The target was the YcxB-like protein domain-containing protein from Streptomonospora.

Target sequence: MAWSAQEDGRQYEDAYRLQEIVGRRWLVMWGPASRRFWGFHRGPVLMAPLAAPTAPQLRDAITEAERWLPPSPH

Starting nanobody, numbered sequentially along the chain: QVQLQESGGGLVQAGGSLRLSCAASGHTFSINTMGWFRQAPGKEREFVGAIILSGGETSYADSVKDRFTISRDNAKNTVYLEMNNLKPEDTAVYYCAAFRLYGADSPGSGARTYWGQGTQVTVSS

Co-folded model of the target and the binder:
Amino acid sequence: MAWSAQEDGRQYEDAYRLQEIVGRRWLVMWGPASRRFWGFHRGPVLMAPLAAPTAPQLRDAITEAERWLPPSPH
Amino acid sequence: QVQLQESGGGLVQAGGSLRLSCAASGHTFSINTMGWFRQAPGKEREFVGAIILSGGETSYADSVKDRFTISRDNAKNTVYLEMNNLKPEDTAVYYCAAFRLYGADSPGSGARTYWGQGTQVTVSS
Repeated sequence: MAWSAQEDGRQYEDAYRLQEIVGRRWLVMWGPASRRFWGFHRGPVLMAPLAAPTAPQLRDAITEAERWLPPSPH
Repeated sequence: QVQLQESGGGLVQAGGSLRLSCAASGHTFSINTMGWFRQAPGKEREFVGAIILSGGETSYADSVKDRFTISRDNAKNTVYLEMNNLKPEDTAVYYCAAFRLYGADSPGSGARTYWGQGTQVTVSS
């Protein structure tokens, strides 16, 4: 079945809102082919991409992952 | 569930070295990262360092960088913390931790940090 912006409108909005919450340290996107929300860490420390079926689950994953990142230097 | 067992803690003189070990068992399939945190009395638990299991890349807190090294064995289920040039401010309970992206027990328990019981490291001056 083909997807469309109308069919996935909520998922794209959820990704946008989550992007606002997590700020510039993460790239958040909805993957229409994979049917998953993705989080990519943008910092100097590499981290494997995070994926989750729902935006709240990805948000929880990002929150947990940030405990593993060193604080930003001044 | 993931179970973590630390070993190797103890008392050491300032300037000395110590090696901690952590073995992971249980549902280890989706562990993304393993590493070490520490907690001194009256302080919050703080990040020490981690290793990404897929690629072996490491990261460290600035306070331990160049003194501590994290490595793993070929089986990927055991990690080590080599601590060199130890200072009294390194005195803490050291906790092994594992970051698992997905739980086997429910969809709602996806990303989670599992903790060991901790091992005491005491550095005397």

Nothing here was measured; all structures and effects on binding are computed predictions.

## Mutant 1

The substitutions were asparagine 32 to threonine in CDR1, with leucine 101 to phenylalanine and tyrosine 102 to phenylalanine in CDR3; the predicted classification was affinity-neutral. Phe101 lay against the target's Leu50 as leucine had, one hydrophobic side chain standing in for another. Positions 32 and 102 gave up only faint contacts, with the target's Ala48 and Ala52 respectively. The starting nanobody remained the best design so far.

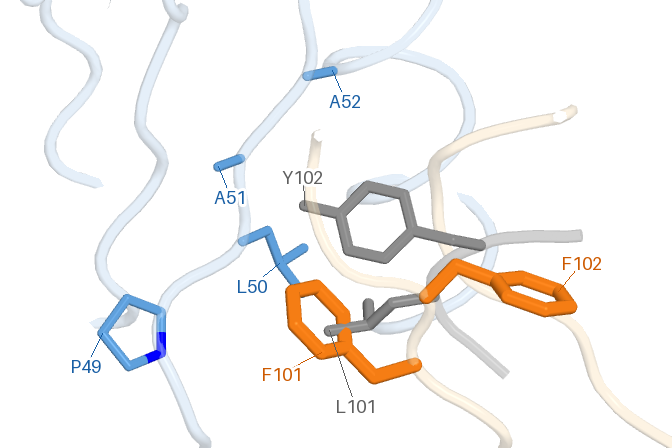
Leucine 101 and tyrosine 102 to phenylalanine near the target's Pro49 to Ala52, with old side chains gray, new ones orange and target residues blue. Throughout, dashed lines are the polar contacts of just the one model drawn; a bond that most other predictions lack is treated as absent in the text.

## Mutant 2

Our model estimated that threonine 33 to serine in CDR1, together with phenylalanine 99 to leucine in CDR3, greatly boosted binding. Both positions still packed against the target's Trp68, although Leu99 lacked the phenylalanine's contacts with Leu50, Glu64 and Ala65. The nanobody shifted, bringing its Ser59 onto the target's Pro70, its Leu101 onto Ala48 and its Ala104 onto Trp38. Smaller side chains may have let it settle better around Trp68, but neither substitution could be credited alone. Both were carried forward.

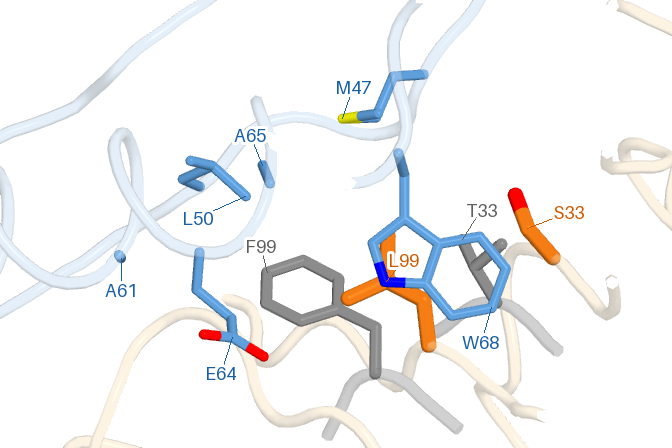
Phenylalanine 99 to leucine and threonine 33 to serine, with the target's Met47, Leu50, Glu64, Ala65 and Trp68.

## Mutant 3

The binder with glycine 103 to serine in CDR3 was expected to bind about as avidly as the best design so far. Glycine had only grazed the target's Ala51, and the serine hydroxyl found no lasting partner on the target. Mutant 2 was retained.

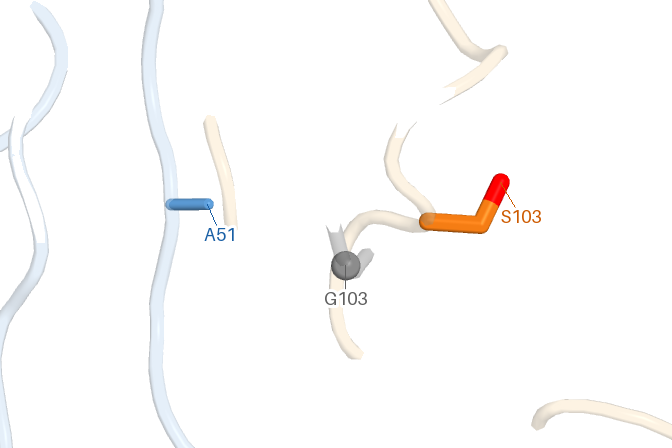
Glycine 103 to serine near the target's Ala51.

## Mutant 4

In the modelled complex, leucine 99 to isoleucine was an affinity-reducing change. Both side chains packed against the target's Trp68, so the contacts did not explain the loss. Isoleucine branches closer to the backbone and may have fitted the space less comfortably. Leu99 stayed.

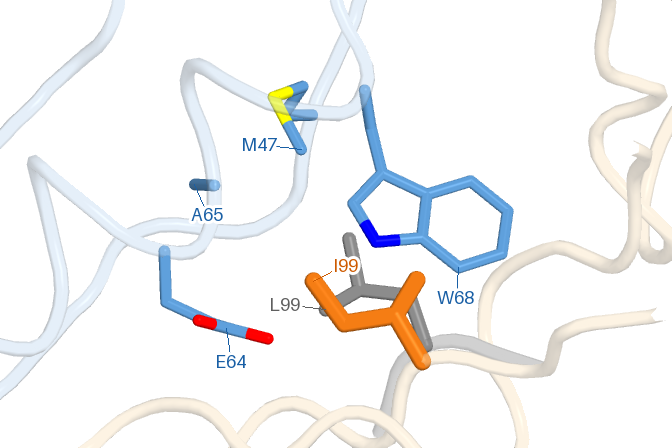
Leucine 99 to isoleucine, with the target's Met47, Glu64, Ala65 and Trp68.

## Mutant 5

This mutant combined leucine 99 to phenylalanine with tyrosine 102 to phenylalanine; the predicted classification was strongly affinity-reducing. No reliable binding arrangement emerged. Tyr102 had only skimmed the target's Pro49 to Ala51, so a ring crowding Trp68 from position 99 seemed the likelier cause. That remained uncertain, since Phe99 had been accommodated in the starting design, alongside Thr33. Neither substitution was kept.

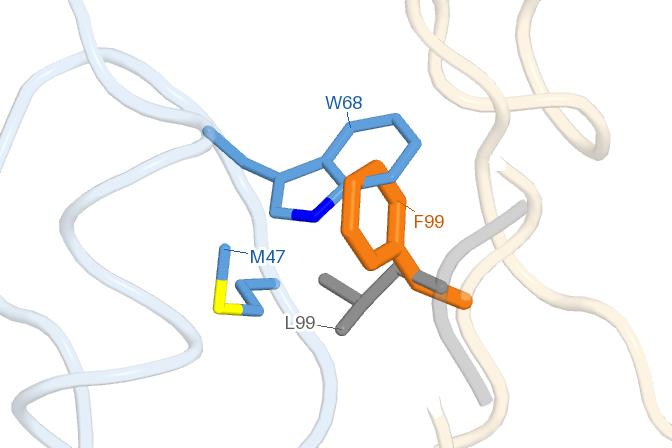
Leucine 99 to phenylalanine, laid onto the earlier design's pose, with the target's Met47 and Trp68.

## Mutant 6

Our model estimated that leucine 99 to glycine sharply diminished binding. The nanobody could no longer be placed with confidence. Glycine removed the side chain that had rested on the target's Trp68, probably leaving a hollow and loosening CDR3. With mutant 4, this suggested that both size and shape mattered here, and leucine was retained.

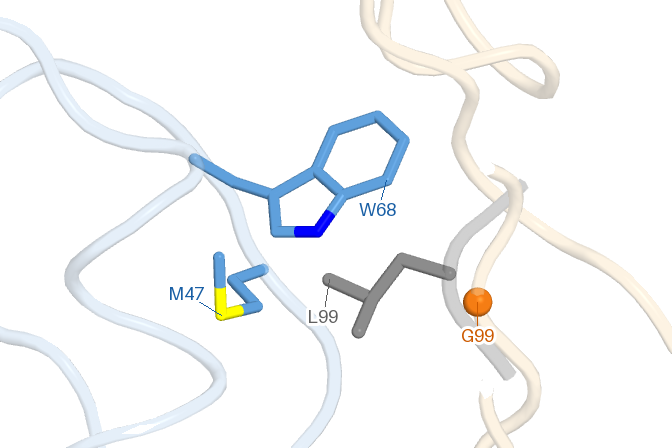
Leucine 99 to glycine, laid onto the earlier design's pose, with the target's Met47 and Trp68.

## Mutant 7

The binder with glutamate 57 to glutamine in CDR2, plus glycine 103 to serine and serine 109 to glycine in CDR3, was expected to bind more avidly than the best design so far. The binder's Glu57 had hardly reached the target loop running from Pro44 to Leu46. Gln57 hydrogen-bonded to the backbone of Pro44 and Leu46 and packed against Val45 and Leu46. Unlike a carboxylate, its neutral amide can donate hydrogen bonds, which plausibly suited this nonpolar loop.

Ser103 again made no lasting contact, Gly109 brushed the target's Ala51 to Pro53, and the binder's Ala104 gained a backbone hydrogen bond to the target's Arg36. Gln57 offered the clearest explanation but was not tested alone. All three substitutions were carried forward.

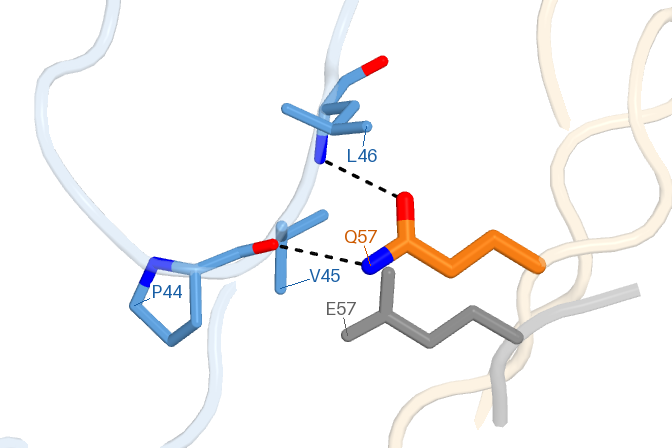
Glutamate 57 to glutamine beside the target's Pro44, Val45 and Leu46.

## Mutant 8

In the modelled complex, leucine 101 to isoleucine was an affinity-enhancing change. Isoleucine kept the packing against the target's Ala48 and Leu50 and added Met47, apparently fitting this hydrophobic patch more closely. The binder's Leu99 also reached Met47, and its Asn32 hydrogen-bonded to the backbone of Ala48. Its Ile52 moved from the target's Leu46 to Val45, while its Ala111 drew back from Ala61 and Glu64. This became the best design so far.

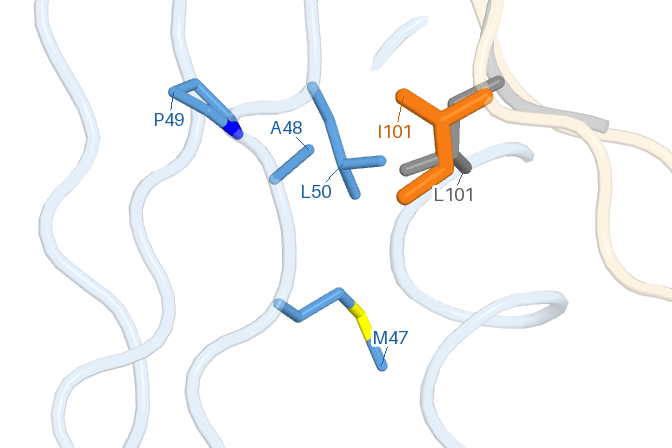
Leucine 101 to isoleucine, with the target's Met47 to Leu50.

## Mutant 9

The substitutions, all in CDR3, were leucine 99 to arginine, isoleucine 101 to serine and arginine 112 to lysine; the predicted classification was strongly affinity-reducing. The complex had no dependable structure. Charged and polar side chains had replaced two hydrophobic ones covering the target's Met47, Ala48, Leu50 and Trp68. That probably mattered more than the conservative swap at 112, which had only grazed the target's Glu64. None was kept.

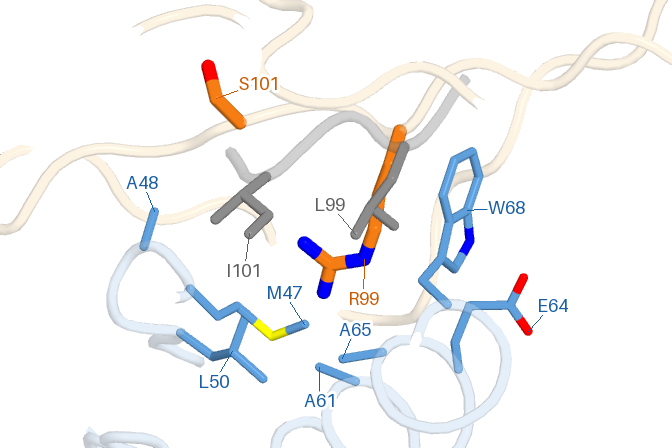
Leucine 99 to arginine and isoleucine 101 to serine, with the target's Met47, Ala48, Leu50, Glu64 and Trp68.

## Mutant 10

Our model estimated that alanine 104 to valine with alanine 111 to glycine, both in CDR3, greatly diminished binding. Val104 kept the backbone hydrogen bond to the target's Arg36 and the packing on Trp38, and also packed against Arg36. Position 111 remained peripheral. Farther away, the binder's Asn32 and Gln57 lost their hydrogen bonds to the target's Ala48 and Pro44. Extra bulk or a more flexible loop may have unsettled the nanobody. Both alanines stayed.

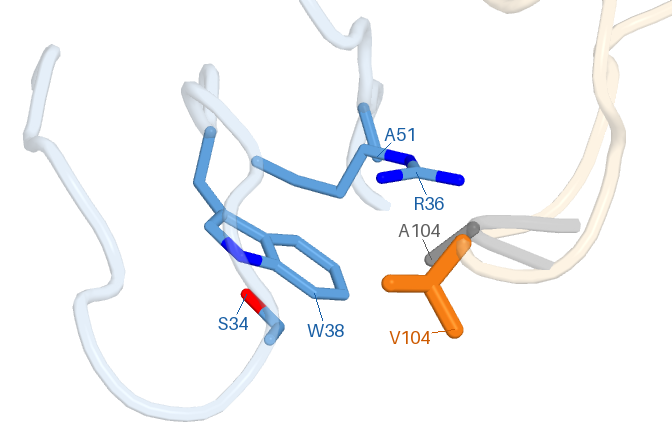
Alanine 104 to valine, with the target's Ser34, Arg36, Trp38 and Ala51.

## Mutant 11

The binder with isoleucine 101 to serine was expected to bind far less avidly than the best design so far. Small, polar serine held none of the contacts with the target's Met47, Ala48 and Leu50. The binder's Leu99 also left Met47, and its Gln57 lost both hydrogen bonds to the target backbone, suggesting that Ile101 steadied the wider interface. This substitution alone could have accounted for mutant 9, and it was discarded.

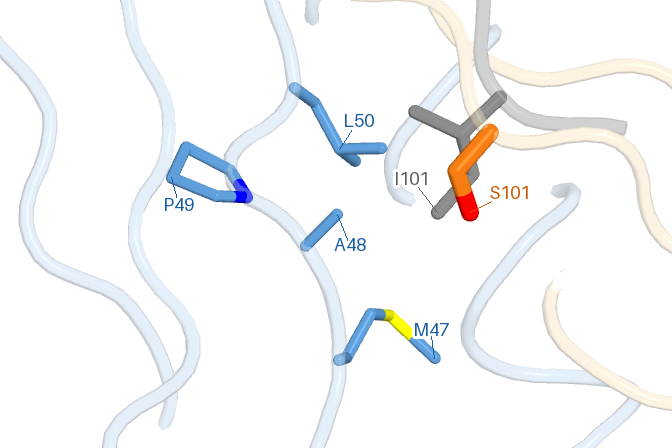
Isoleucine 101 to serine, with the target's Met47 to Leu50.

## Mutant 12

In the modelled complex, glycine 35 to leucine in CDR1 with serine 59 to threonine in CDR2 was a strongly affinity-reducing change. No convincing placement was found. Gly35 had sat at the edge of the target's Trp68, and Ser59 against its Pro70. Both replacements added bulk, and either might have obstructed a close approach. Neither was kept.

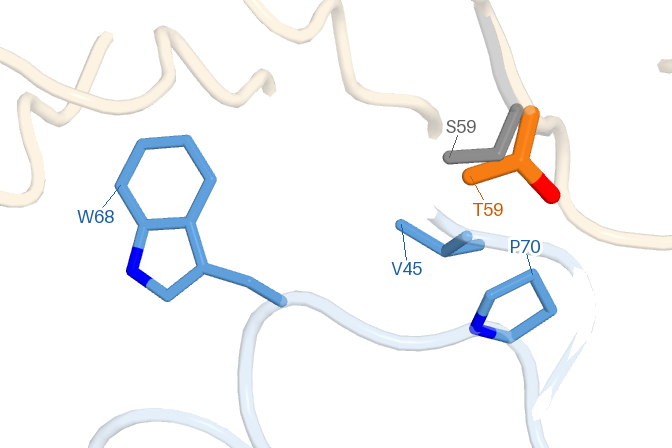
Serine 59 to threonine, laid onto the earlier design's pose, with the target's Val45, Trp68 and Pro70.

## Mutant 13

This mutant paired isoleucine 101 to phenylalanine with serine 106 to tyrosine in CDR3; the predicted classification was affinity-reducing. Phe101 kept the target's Met47, Ala48 and Leu50 and reached Ala65, but the binder's Leu99 lost Met47. Tyr106, like serine, only brushed the target's Arg36. The ring at 101 may have gained reach at its neighbor's expense, though the two substitutions were not separated. Both were dropped.

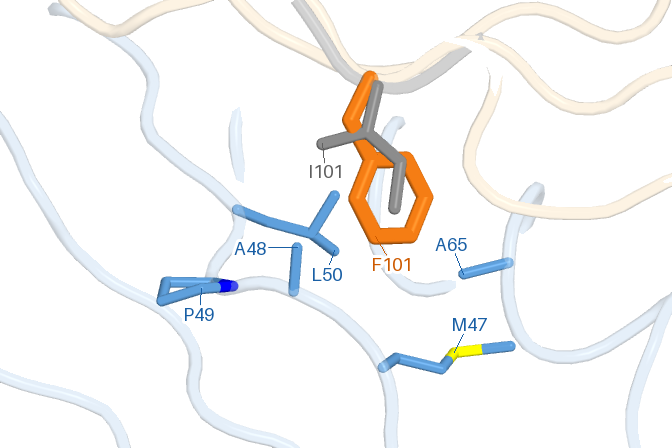
Isoleucine 101 to phenylalanine, with the target's Met47 to Leu50 and Ala65.

## Mutant 14

Our model estimated that glycine 35 to glutamate severely diminished binding. It gave no trustworthy arrangement of the complex. As with leucine in mutant 12, a side chain probably intruded on space needed by the target's Trp68, and glutamate would also have buried a charge there. Gly35 stayed.

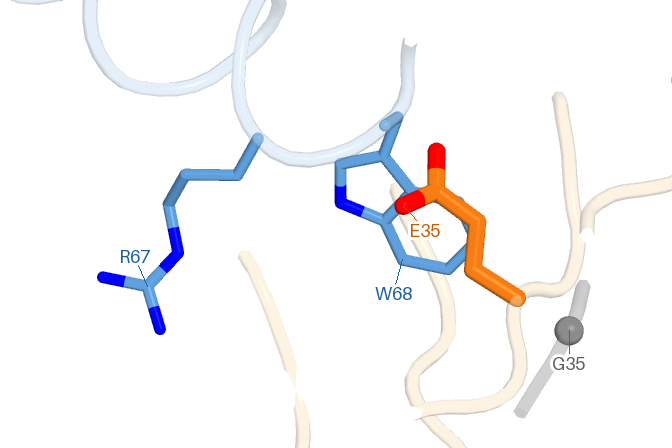
Glycine 35 to glutamate, laid onto the earlier design's pose, with the target's Arg67 and Trp68.

## Mutant 15

The binder with leucine 99 to proline and glycine 108 to tyrosine, both in CDR3, was expected to bind far less avidly than the best design so far. Its position on the target was uncertain. Proline removed the leucine that had bridged the target's Met47 and Trp68, and it constrains the backbone. Tyrosine added a large ring where glycine had skimmed the target's Ala51 to Pro53 and Gln57. Either could have disrupted CDR3, and neither was kept.

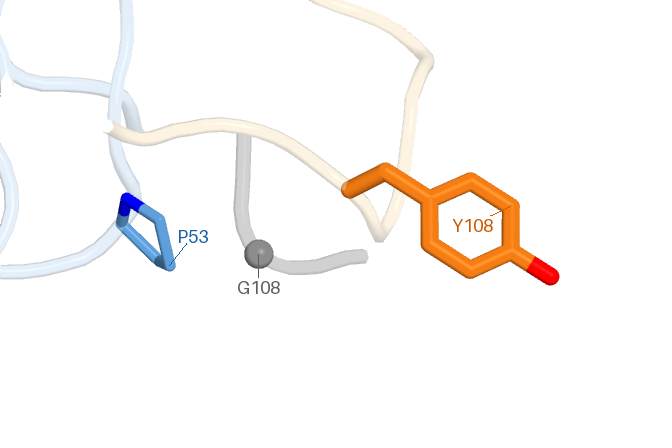
Glycine 108 to tyrosine near the target's Pro53.

## Mutant 16

In the modelled complex, alanine 97 to leucine in CDR3 was a strongly affinity-reducing change. Leu97 still packed against the target's Trp68, but the binder's framework Phe37 lost Arg67, and its Gln57 lost both the Pro44 hydrogen bond and the Val45 packing. The larger side chain probably propped the nanobody out of position, which new contacts with the target's Leu46 and Glu64 did not offset. Ala97 stayed.

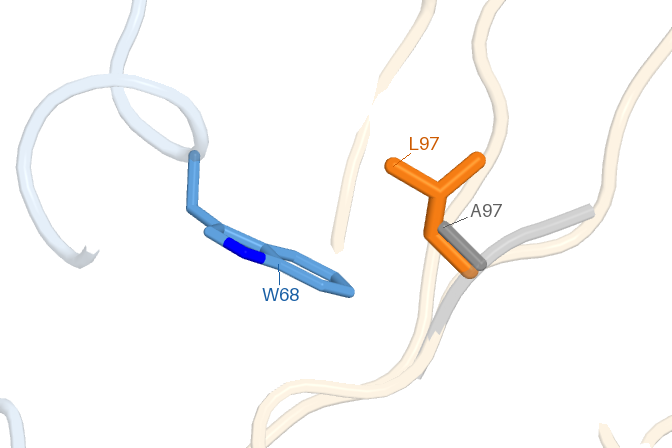
Alanine 97 to leucine beside the target's Trp68.

## Mutant 17

The substitutions were alanine 104 to leucine and threonine 113 to aspartate, both in CDR3; the predicted classification was strongly affinity-reducing. No credible complex was obtained. Thr113 had hydrogen-bonded to the target's Glu64 and Trp68 and packed against the latter, whereas aspartate would have set a negative charge beside Glu64. Leu104 might also have crowded the target's Arg36 and Trp38. Neither was kept.

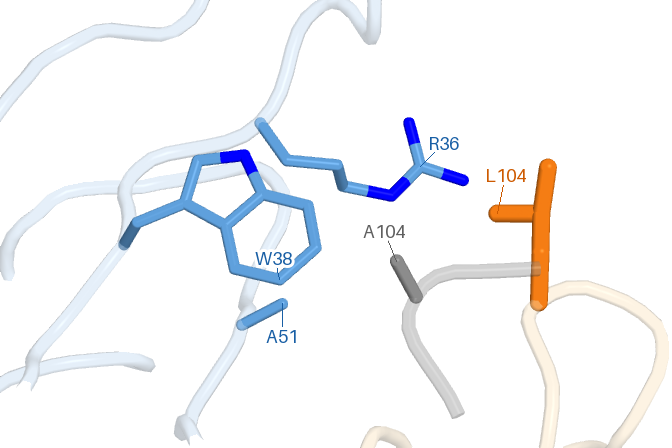
Alanine 104 to leucine, laid onto the earlier design's pose, with the target's Arg36, Trp38 and Ala51.

## The resulting design

Mutant 8 was the best overall, with a confidently modelled interface and much stronger predicted binding than the start. It carried Ser33, Gln57, Leu99, Ile101, Ser103 and Gly109.

Final sequence: QVQLQESGGGLVQAGGSLRLSCAASGHTFSINSMGWFRQAPGKEREFVGAIILSGGQTSYADSVKDRFTISRDNAKNTVYLEMNNLKPEDTAVYYCAALRIYSADSPGGGARTYWGQGTQVTVSS

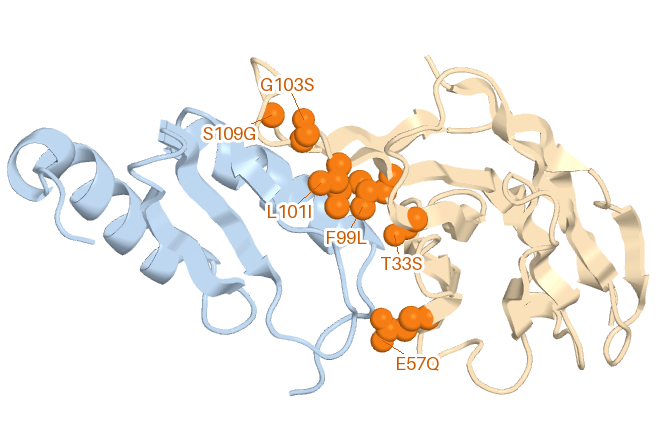
The final complex, with the target pale blue, the binder pale orange and side chains that differ from the start as orange spheres.

## What the predictions favored

The predictions favored a close-fitting pocket for the target's Trp68, lined by the binder's Ser33, Phe37, Phe47, Ala50, Ala97, Leu99 and Thr113. Positions 35 and 97 did best as glycine and alanine, and leucine at 99 outperformed both isoleucine and glycine. The target's Met47, Ala48 and Leu50 called for a hydrophobic side chain at 101, preferably isoleucine.

Around this core, the favored design used neutral hydrogen-bonding side chains: Gln57 for the target backbone at Pro44 and Leu46, Asn32 for that at Ala48, and Thr113 for Glu64 and Trp68. Its small Ala104 sat against the target's Arg36 and Trp38.

The predictions argued against added bulk or charge around Trp68 and against a small polar residue at 101. Larger residues at 104 and aspartate at 113 also fared poorly, though only in combinations. Extra contacts did not help when established ones were lost elsewhere.